Side-chain swaps in a minibinder against USE1

Target, vesicle transport protein USE1 from Obtectomera: MAVEGPERPKPLPVAKKSRMEMNVRLLLNKCELMAKQEPIDNNCRLEQYVETLTEMIAELKTSKDKPPKEQLAEYIKRASFLKGVVQTASLNTPSEKVCIIFP

Starting binder, 77 residues: DFEKKIKKILKFALIIFRKFLKQILKSADDEDDDDDDDDISEEFLEEILEILDKEFDKLFKTVKKIFEFIIKFKKKN

A model of the two together, with the target as the first chain:
């Protein structure tokens, strides 16, 4: 009895990731690549990316399209590693803070 | 006192950079929800981020050079 005629466009199947999650994944990959490079000029930019990434992950945790718990934990773990990279670079070379930190 | 002003401008530029970054990333989550393998959206976003990153770096270096020139000029005067 059910005719496979053109049904109304059904609600989007939930299998796809939200754009916010896709942006988090993109930014994670970019930050990890930046962390492999010389940190002098990169540290200033990387710090801004990591701060933004942290806020996006926090928003993703409260999103209606929240990823599975294991995936979210992976994002948090990767972001925490990047935070450590940024903090370590700042402590090891305070005189080389490129953001022109006059004390 | 110019040193404090330049430092303030650079800090403000950093704040603006972060605001633009957040707006770009959140605007990409429009209702354009093609779930096909649409790499255009990711590639486009990645290109925009690269442009923003390069322009931000240029801006900081340019402001720093201008400040150094001004300081040298004032010392000779």
């Amino acid at each position: 009895m059910a005719v496979e005629g053109p049904e109304r466009p059904k609600p989007l199947p939930v299998a796809k990731k939200s754009r916010m999650e896709m942006n988090v994944r993109l930014l994670l990959n970019k930050c990890e690549l930046m962390a492999k490079q010389e940190p002098i000029d990169n540290n200033c930019r990387l710090e801004q990316y990591v701060e933004t990434l942290t806020e996006m992950i926090a928003e993703l945790k409260t999103s209606k399209d929240k990823p599975p718990k294991e995936q979210l934990a992976e994002y948090i773990k990767r972001a925490s590693f990047l935070k450590g990279v940024v903090q370590t670079a700042s402590l090891n070379t305070p005189s080389e803070k490129v953001c022109i930190i006059f004390p | 006192d110019f040193e404090k002003k330049i430092k303030k401008i650079l800090k403000f530029a950093l704040i603006i950079f972060r605001k633009f970054l957040k707006q770009i990333l959140k605007s990409a989550d429009d209702e354009d929800d093609d779930d096909d393998d649409d790499d255009i959206s990711e590639e486009f976003l990645e290109e925009i981020l690269e442009i923003l990153d390069k322009e931000f770096d240029k801006l900081f270096k340019t402001v720093k050079k201008i400040f150094e020139f001004i300081i040298k000029f004032k010392k000779k005067n």

The site was mostly helical. Binder helix 1 laid L14, F17, L21 and L25 along target C44, Q48, Y49, T52, M56 and N23, while its basic residues paired with target E51, E55 and E59. An acidic binder loop passed target K16 and R19, and helix 2 presented carboxylates to target K30 and R45. All structures and binding outcomes were computed rather than measured. Each variant was made from and compared with the template, the best design at that point.

Following swaps of A to L at position 28 and F to I at position 60, the binder was predicted to bind more tightly. In the loop, L28 kept the backbone hydrogen bond to target R19. On helix 2, F60 had only grazed target C44 and C99, whereas I60 rested against I101. Improved nonpolar packing may have helped, though neither swap was tested alone. This variant became the template.

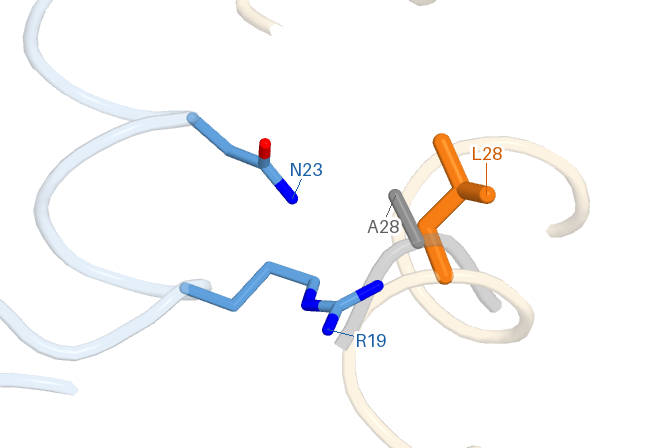
A to L at position 28 is shown near target R19 and N23, with the old side chain gray, the new one orange and target residues blue. In every panel, a dashed line is a polar contact in that particular model; the text follows the consensus of the predictions, so the two can differ.

The variant with E to A at position 46 and D to E at position 53 was far inferior to the template in predicted binding. It could not be placed reliably. On helix 2, E46 had touched target L26, while D53 had formed salt bridges with target K30 and R45 and a hydrogen bond with Y49. Glutamate retains the charge, but its extra length may have strained that network.

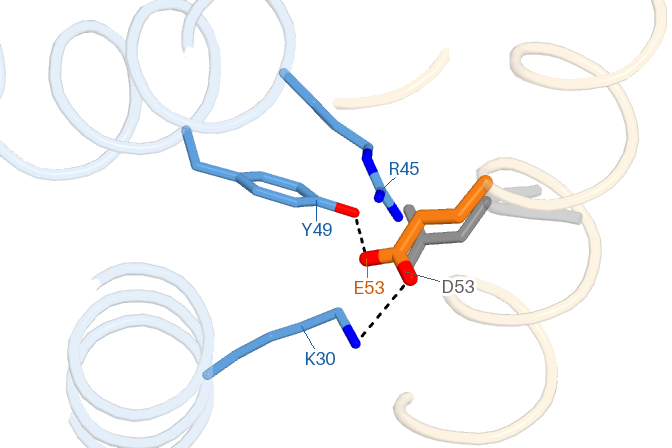
D to E at position 53 is shown with target K30, R45 and Y49.

Next came L to V at position 45 and D to A at position 53, which greatly hurt predicted binding. No dependable bound structure emerged. Valine has less reach than L45, which had met target N23 and L26 from helix 2, and alanine cannot form the polar bonds of D53. Either loss could have mattered.

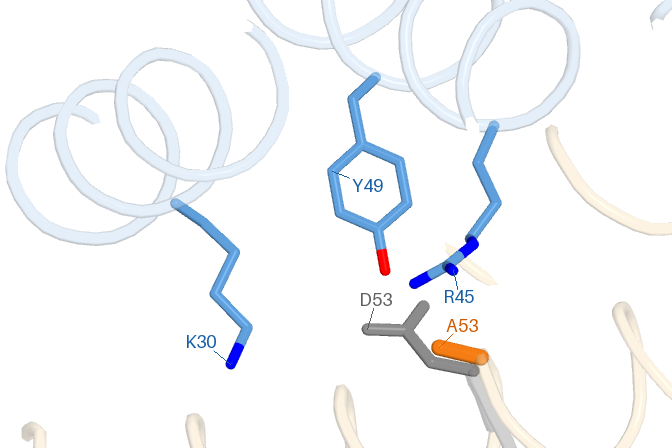
D to A at position 53 is shown with target K30, R45 and Y49.

With L to V at position 14 and D to L at position 29, the binder was predicted to fall far short of the template. Its placement was uncertain. Valine may have been too short to reach target C44 and Q48 from helix 1, while leucine could not replace the hydrogen bond from loop residue D29 to the backbone of target M20.

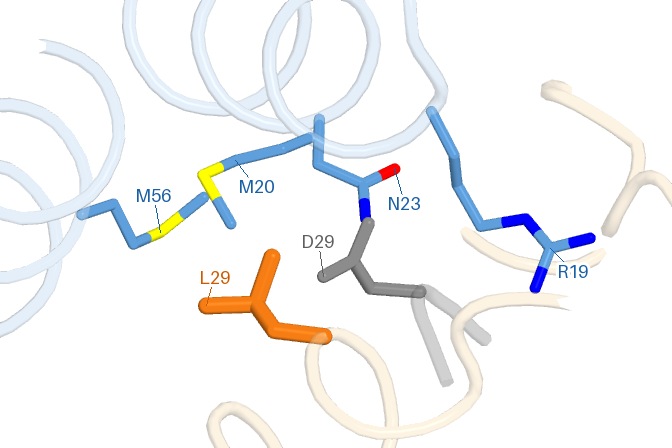
D to L at position 29 is shown with target R19, M20, N23 and M56.

Following L to D at position 10 and D to I at position 53, the binder was expected to bind far less tightly, and no reliable complex was obtained. The swaps put a charge where L10 on helix 1 had touched nonpolar target I101, and a hydrocarbon where D53 had paired with basic residues, both plausible mismatches.

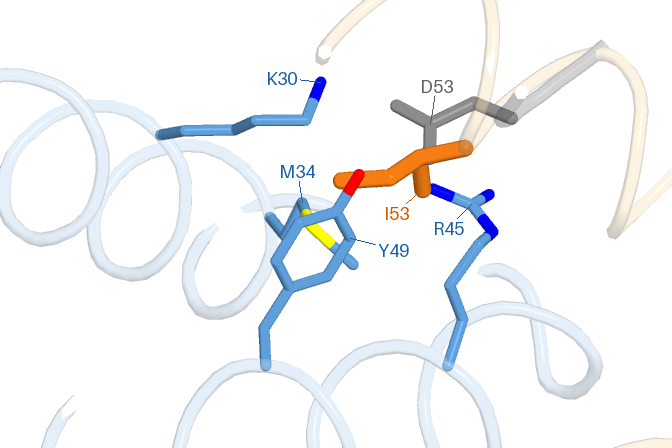
D to I at position 53 is laid onto the template's pose, with target K30, M34, R45 and Y49.

The variant with L to I at position 49 was set against the template, and its predicted binding was far inferior. Its position on the target was unresolved. On helix 2, L49 had leaned against target K30. Isoleucine is equally large but branches nearer the backbone, which may have disturbed the fit or the helix.

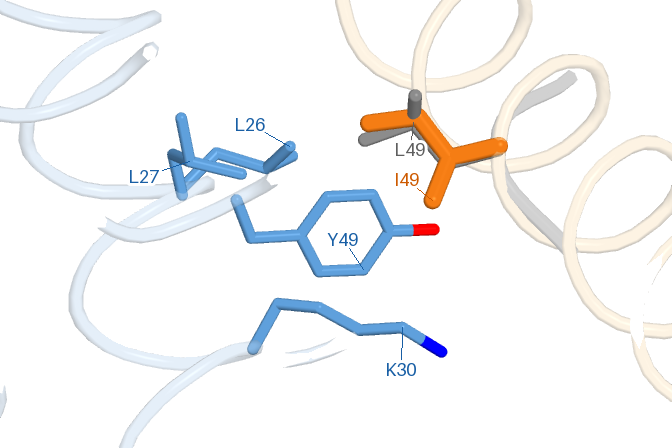
L to I at position 49 is shown with target L26, L27, K30 and Y49.

The next swaps, D to A at position 29 and D to M at position 35, helped predicted binding and were carried forward. In the loop, A29 gave up the hydrogen bond to target M20 but nestled against R19 and M20. Position 35 made no lasting contact before or after. Elsewhere, binder K22 gained a salt bridge to target E59, and binder F56 met target C44 and Q48, so the benefit may have been partly indirect.

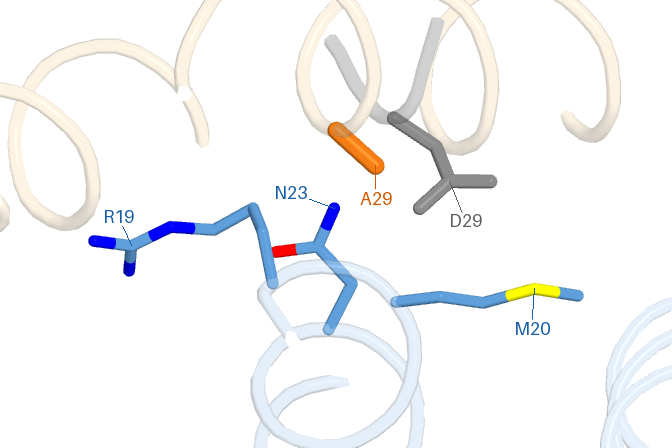
D to A at position 29 is shown with target R19, M20 and N23.

With L to F at position 14 and F to Y at position 67, the binder was predicted to outperform the template, and replaced it. F14 retained target Q48 and C99 but lost C44. On helix 2, Y67 reached target F102, which F67 had not consistently done. Either aromatic side chain may have improved packing.

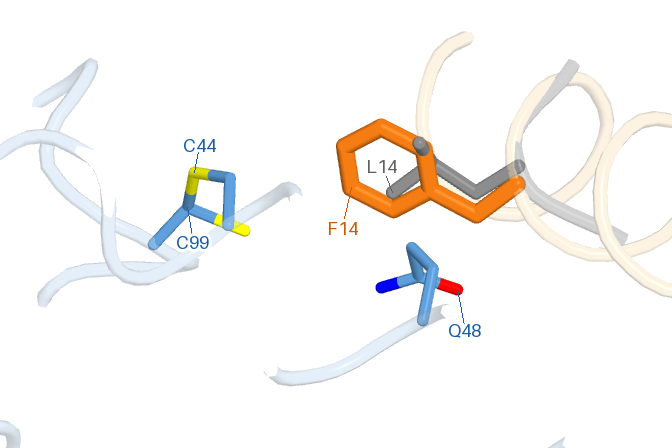
L to F at position 14 is shown with target C44, Q48 and C99.

Following D to T at position 32 and K to R at position 64, the binder was predicted to bind about as tightly as the template, which was retained. In the loop, T32 lost the salt bridge to target R19. On helix 2, R64 settled against target I100, which lysine had only brushed. The effects may have been small or offsetting.

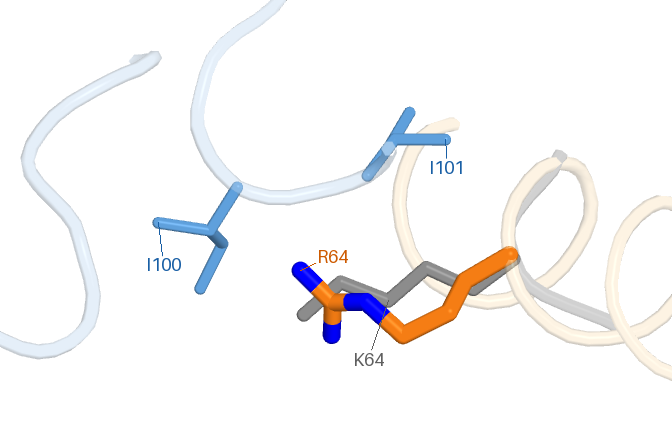
K to R at position 64 is shown with target I100 and I101.

The variant with D to E at position 32 and L to E at position 45 was inferior in predicted binding. E32 touched target R19 without the former salt bridge, and E45 kept target L26 but lost N23. A carboxylate beside leucine may have been unfavorable. Binder F17 also lost target Q48 and Y49.

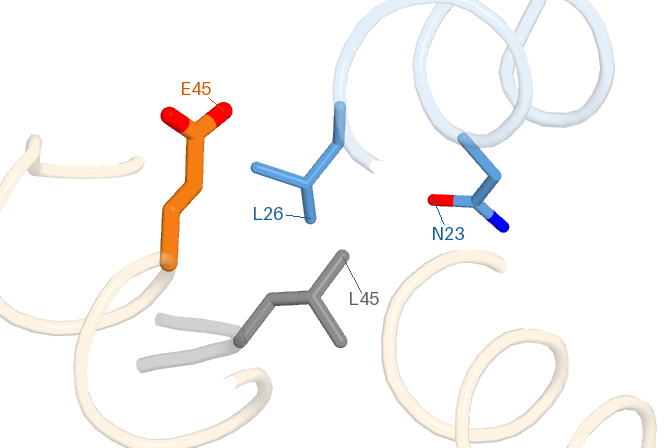
L to E at position 45 is shown with target N23 and L26.

Taken alone, D to E at position 32 left predicted binding about unchanged and was not kept. E32 made no persistent contact, so the salt bridge from D32 to target R19 appeared dispensable. This pointed to position 45 as the likelier cause of the preceding decline.

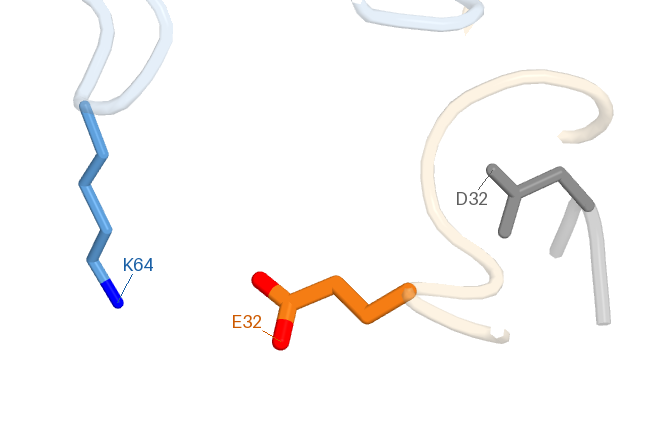
D to E at position 32 is shown with target K64, the old binder laid onto the new pose.

With K to N at position 26, the binder was predicted to outperform the template, and the swap was adopted. At the end of helix 1, K26 had touched target M20 and paired with E59. N26 instead formed a hydrogen bond to target N23. The short amide may have suited this spot better, especially as binder K22 still paired with target E59.

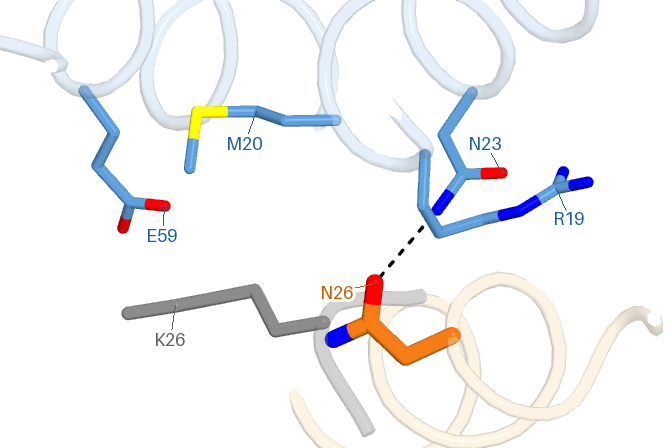
K to N at position 26 is shown with target R19, M20, N23 and E59.

Following L to F at both positions 21 and 45, the binder was expected to bind far less tightly. F21 added target L27 to leucine's contacts with Y49 and T52. F45 met target N23, L26 and L27, where L45 had only skimmed L26. The binder shifted, and its F17 lost target Q48, suggesting that the rings crowded the interface.

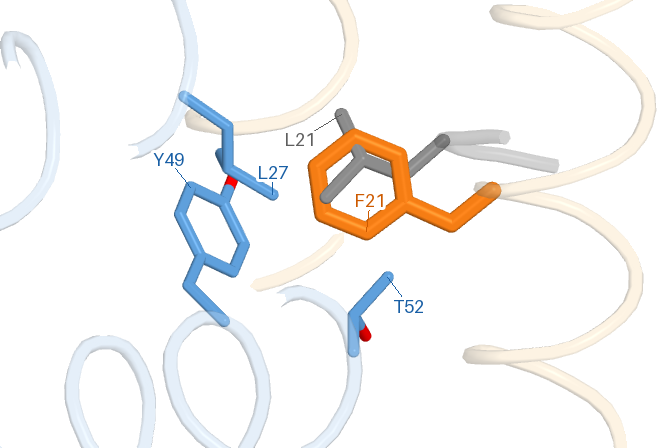
L to F at position 21 is shown with target L27, Y49 and T52.

The variant with L to F at position 21 and S to Y at position 41 was inferior in predicted binding. F21 again reached target L27. In the loop, Y41 touched target R19 and M22 and hydrogen-bonded to N23, where serine had lacked a regular partner. However, the binder moved and its F17 lost target Q48 and Y49, which may have outweighed those gains.

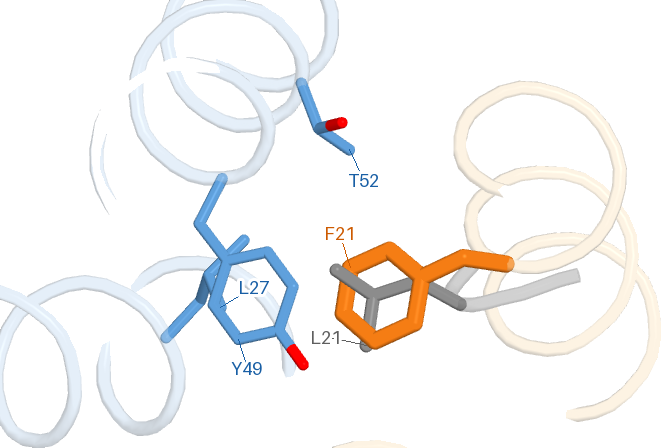
L to F at position 21 is shown beside target L27, Y49 and T52.

Next, K to P at position 11 with L to F at position 21 greatly hurt predicted binding. Neither residue at position 11 engaged the target consistently, but proline may have distorted helix 1. F21 once more added target L27, and the binder was displaced.

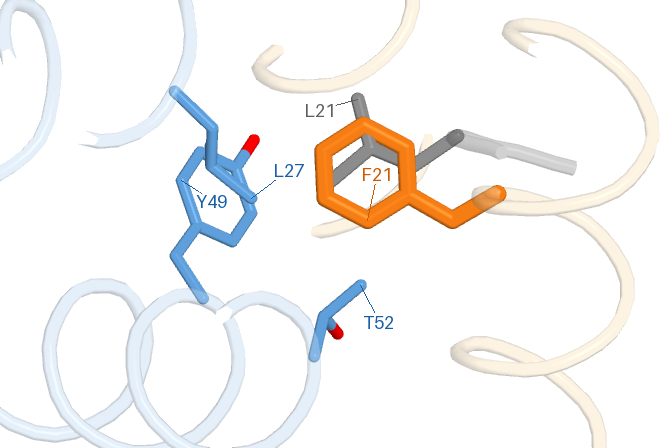
Target L27, Y49 and T52 are drawn around L to F at position 21.

With L to V at position 10 and L to F at position 21, the binder was predicted to underperform the template by a wide margin. Position 10 had no stable contact in either design. F21 gained target L27, while binder F17 lost target Q48 and Y49 and binder L25 lost its backbone hydrogen bond to target N23, again consistent with crowding.

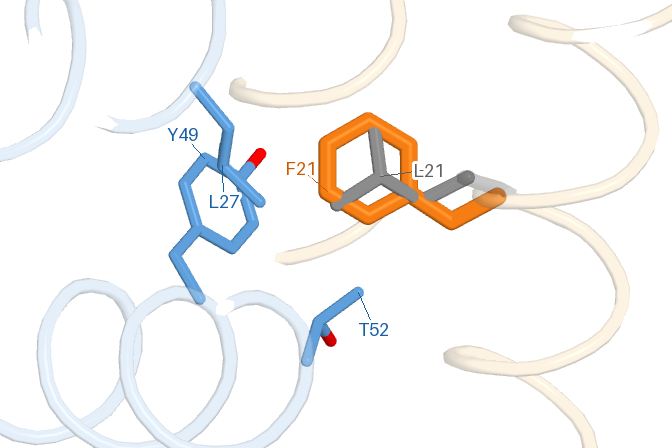
L to F at position 21 appears with target L27, Y49 and T52.

Following L to F at position 21 and K to F at position 22, predicted binding was far weaker, with no trustworthy placement. On helix 1, K22 had lain against target T52 and M56 and formed salt bridges with E55 and E59. Phenylalanine removed that charge, possibly compounding the extra bulk at position 21.

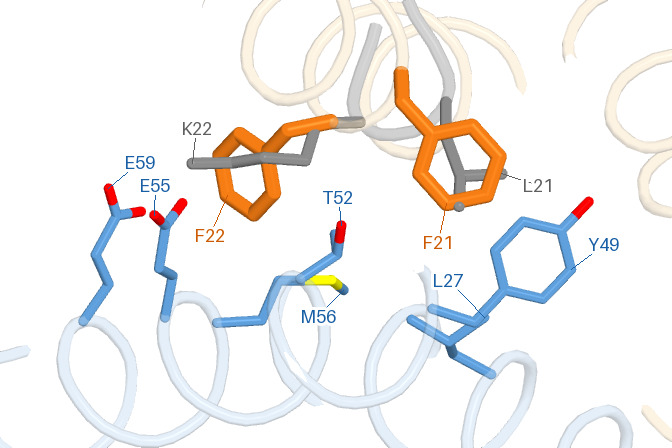
K to F at position 22 and L to F at position 21 are shown with target L27, Y49, T52, E55, M56 and E59.

The best design was the template established by K to N at position 26. It carried F14, N26, L28, A29, M35, I60 and Y67, had a confidently modelled interface, and was predicted to bind far better than the starting binder.

Final binder: DFEKKIKKILKFAFIIFRKFLKQILNSLADEDDDMDDDDISEEFLEEILEILDKEFDKLIKTVKKIYEFIIKFKKKN

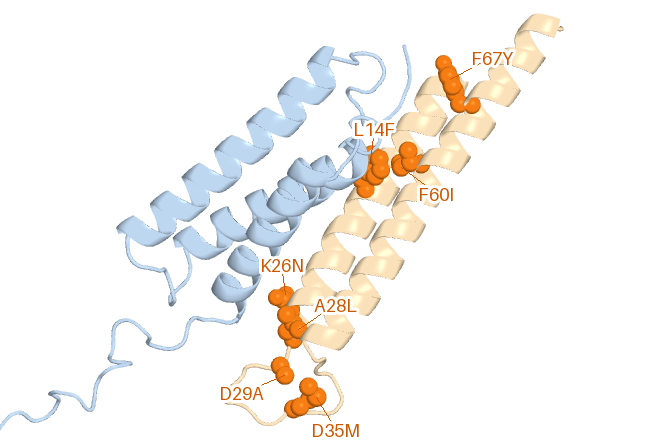
The final complex is shown with the target pale blue, the binder pale orange and side chains that differ from the start as orange spheres.

Overall, the predictions favored a nonpolar stripe of F14, F17, L21 and L25 on helix 1 against target C99, Q48, Y49, T52 and M56, flanked by basic binder R18 and K22 facing target E55 and E59. They preferred a short amide at position 26 for target N23, and accommodated nonpolar loop residues at 28 and 29 beside target R19. On helix 2, the favored design set D53 and D57 against the basic patch of target K30 and R45, with binder F56 and I60 covering target C44. The predictions argued against isoleucine at 49 and probably glutamate at 45. Every variant that replaced D53 or put phenylalanine at 21 also fared worse, although always alongside another swap, leaving aspartate and leucine the safer choices there.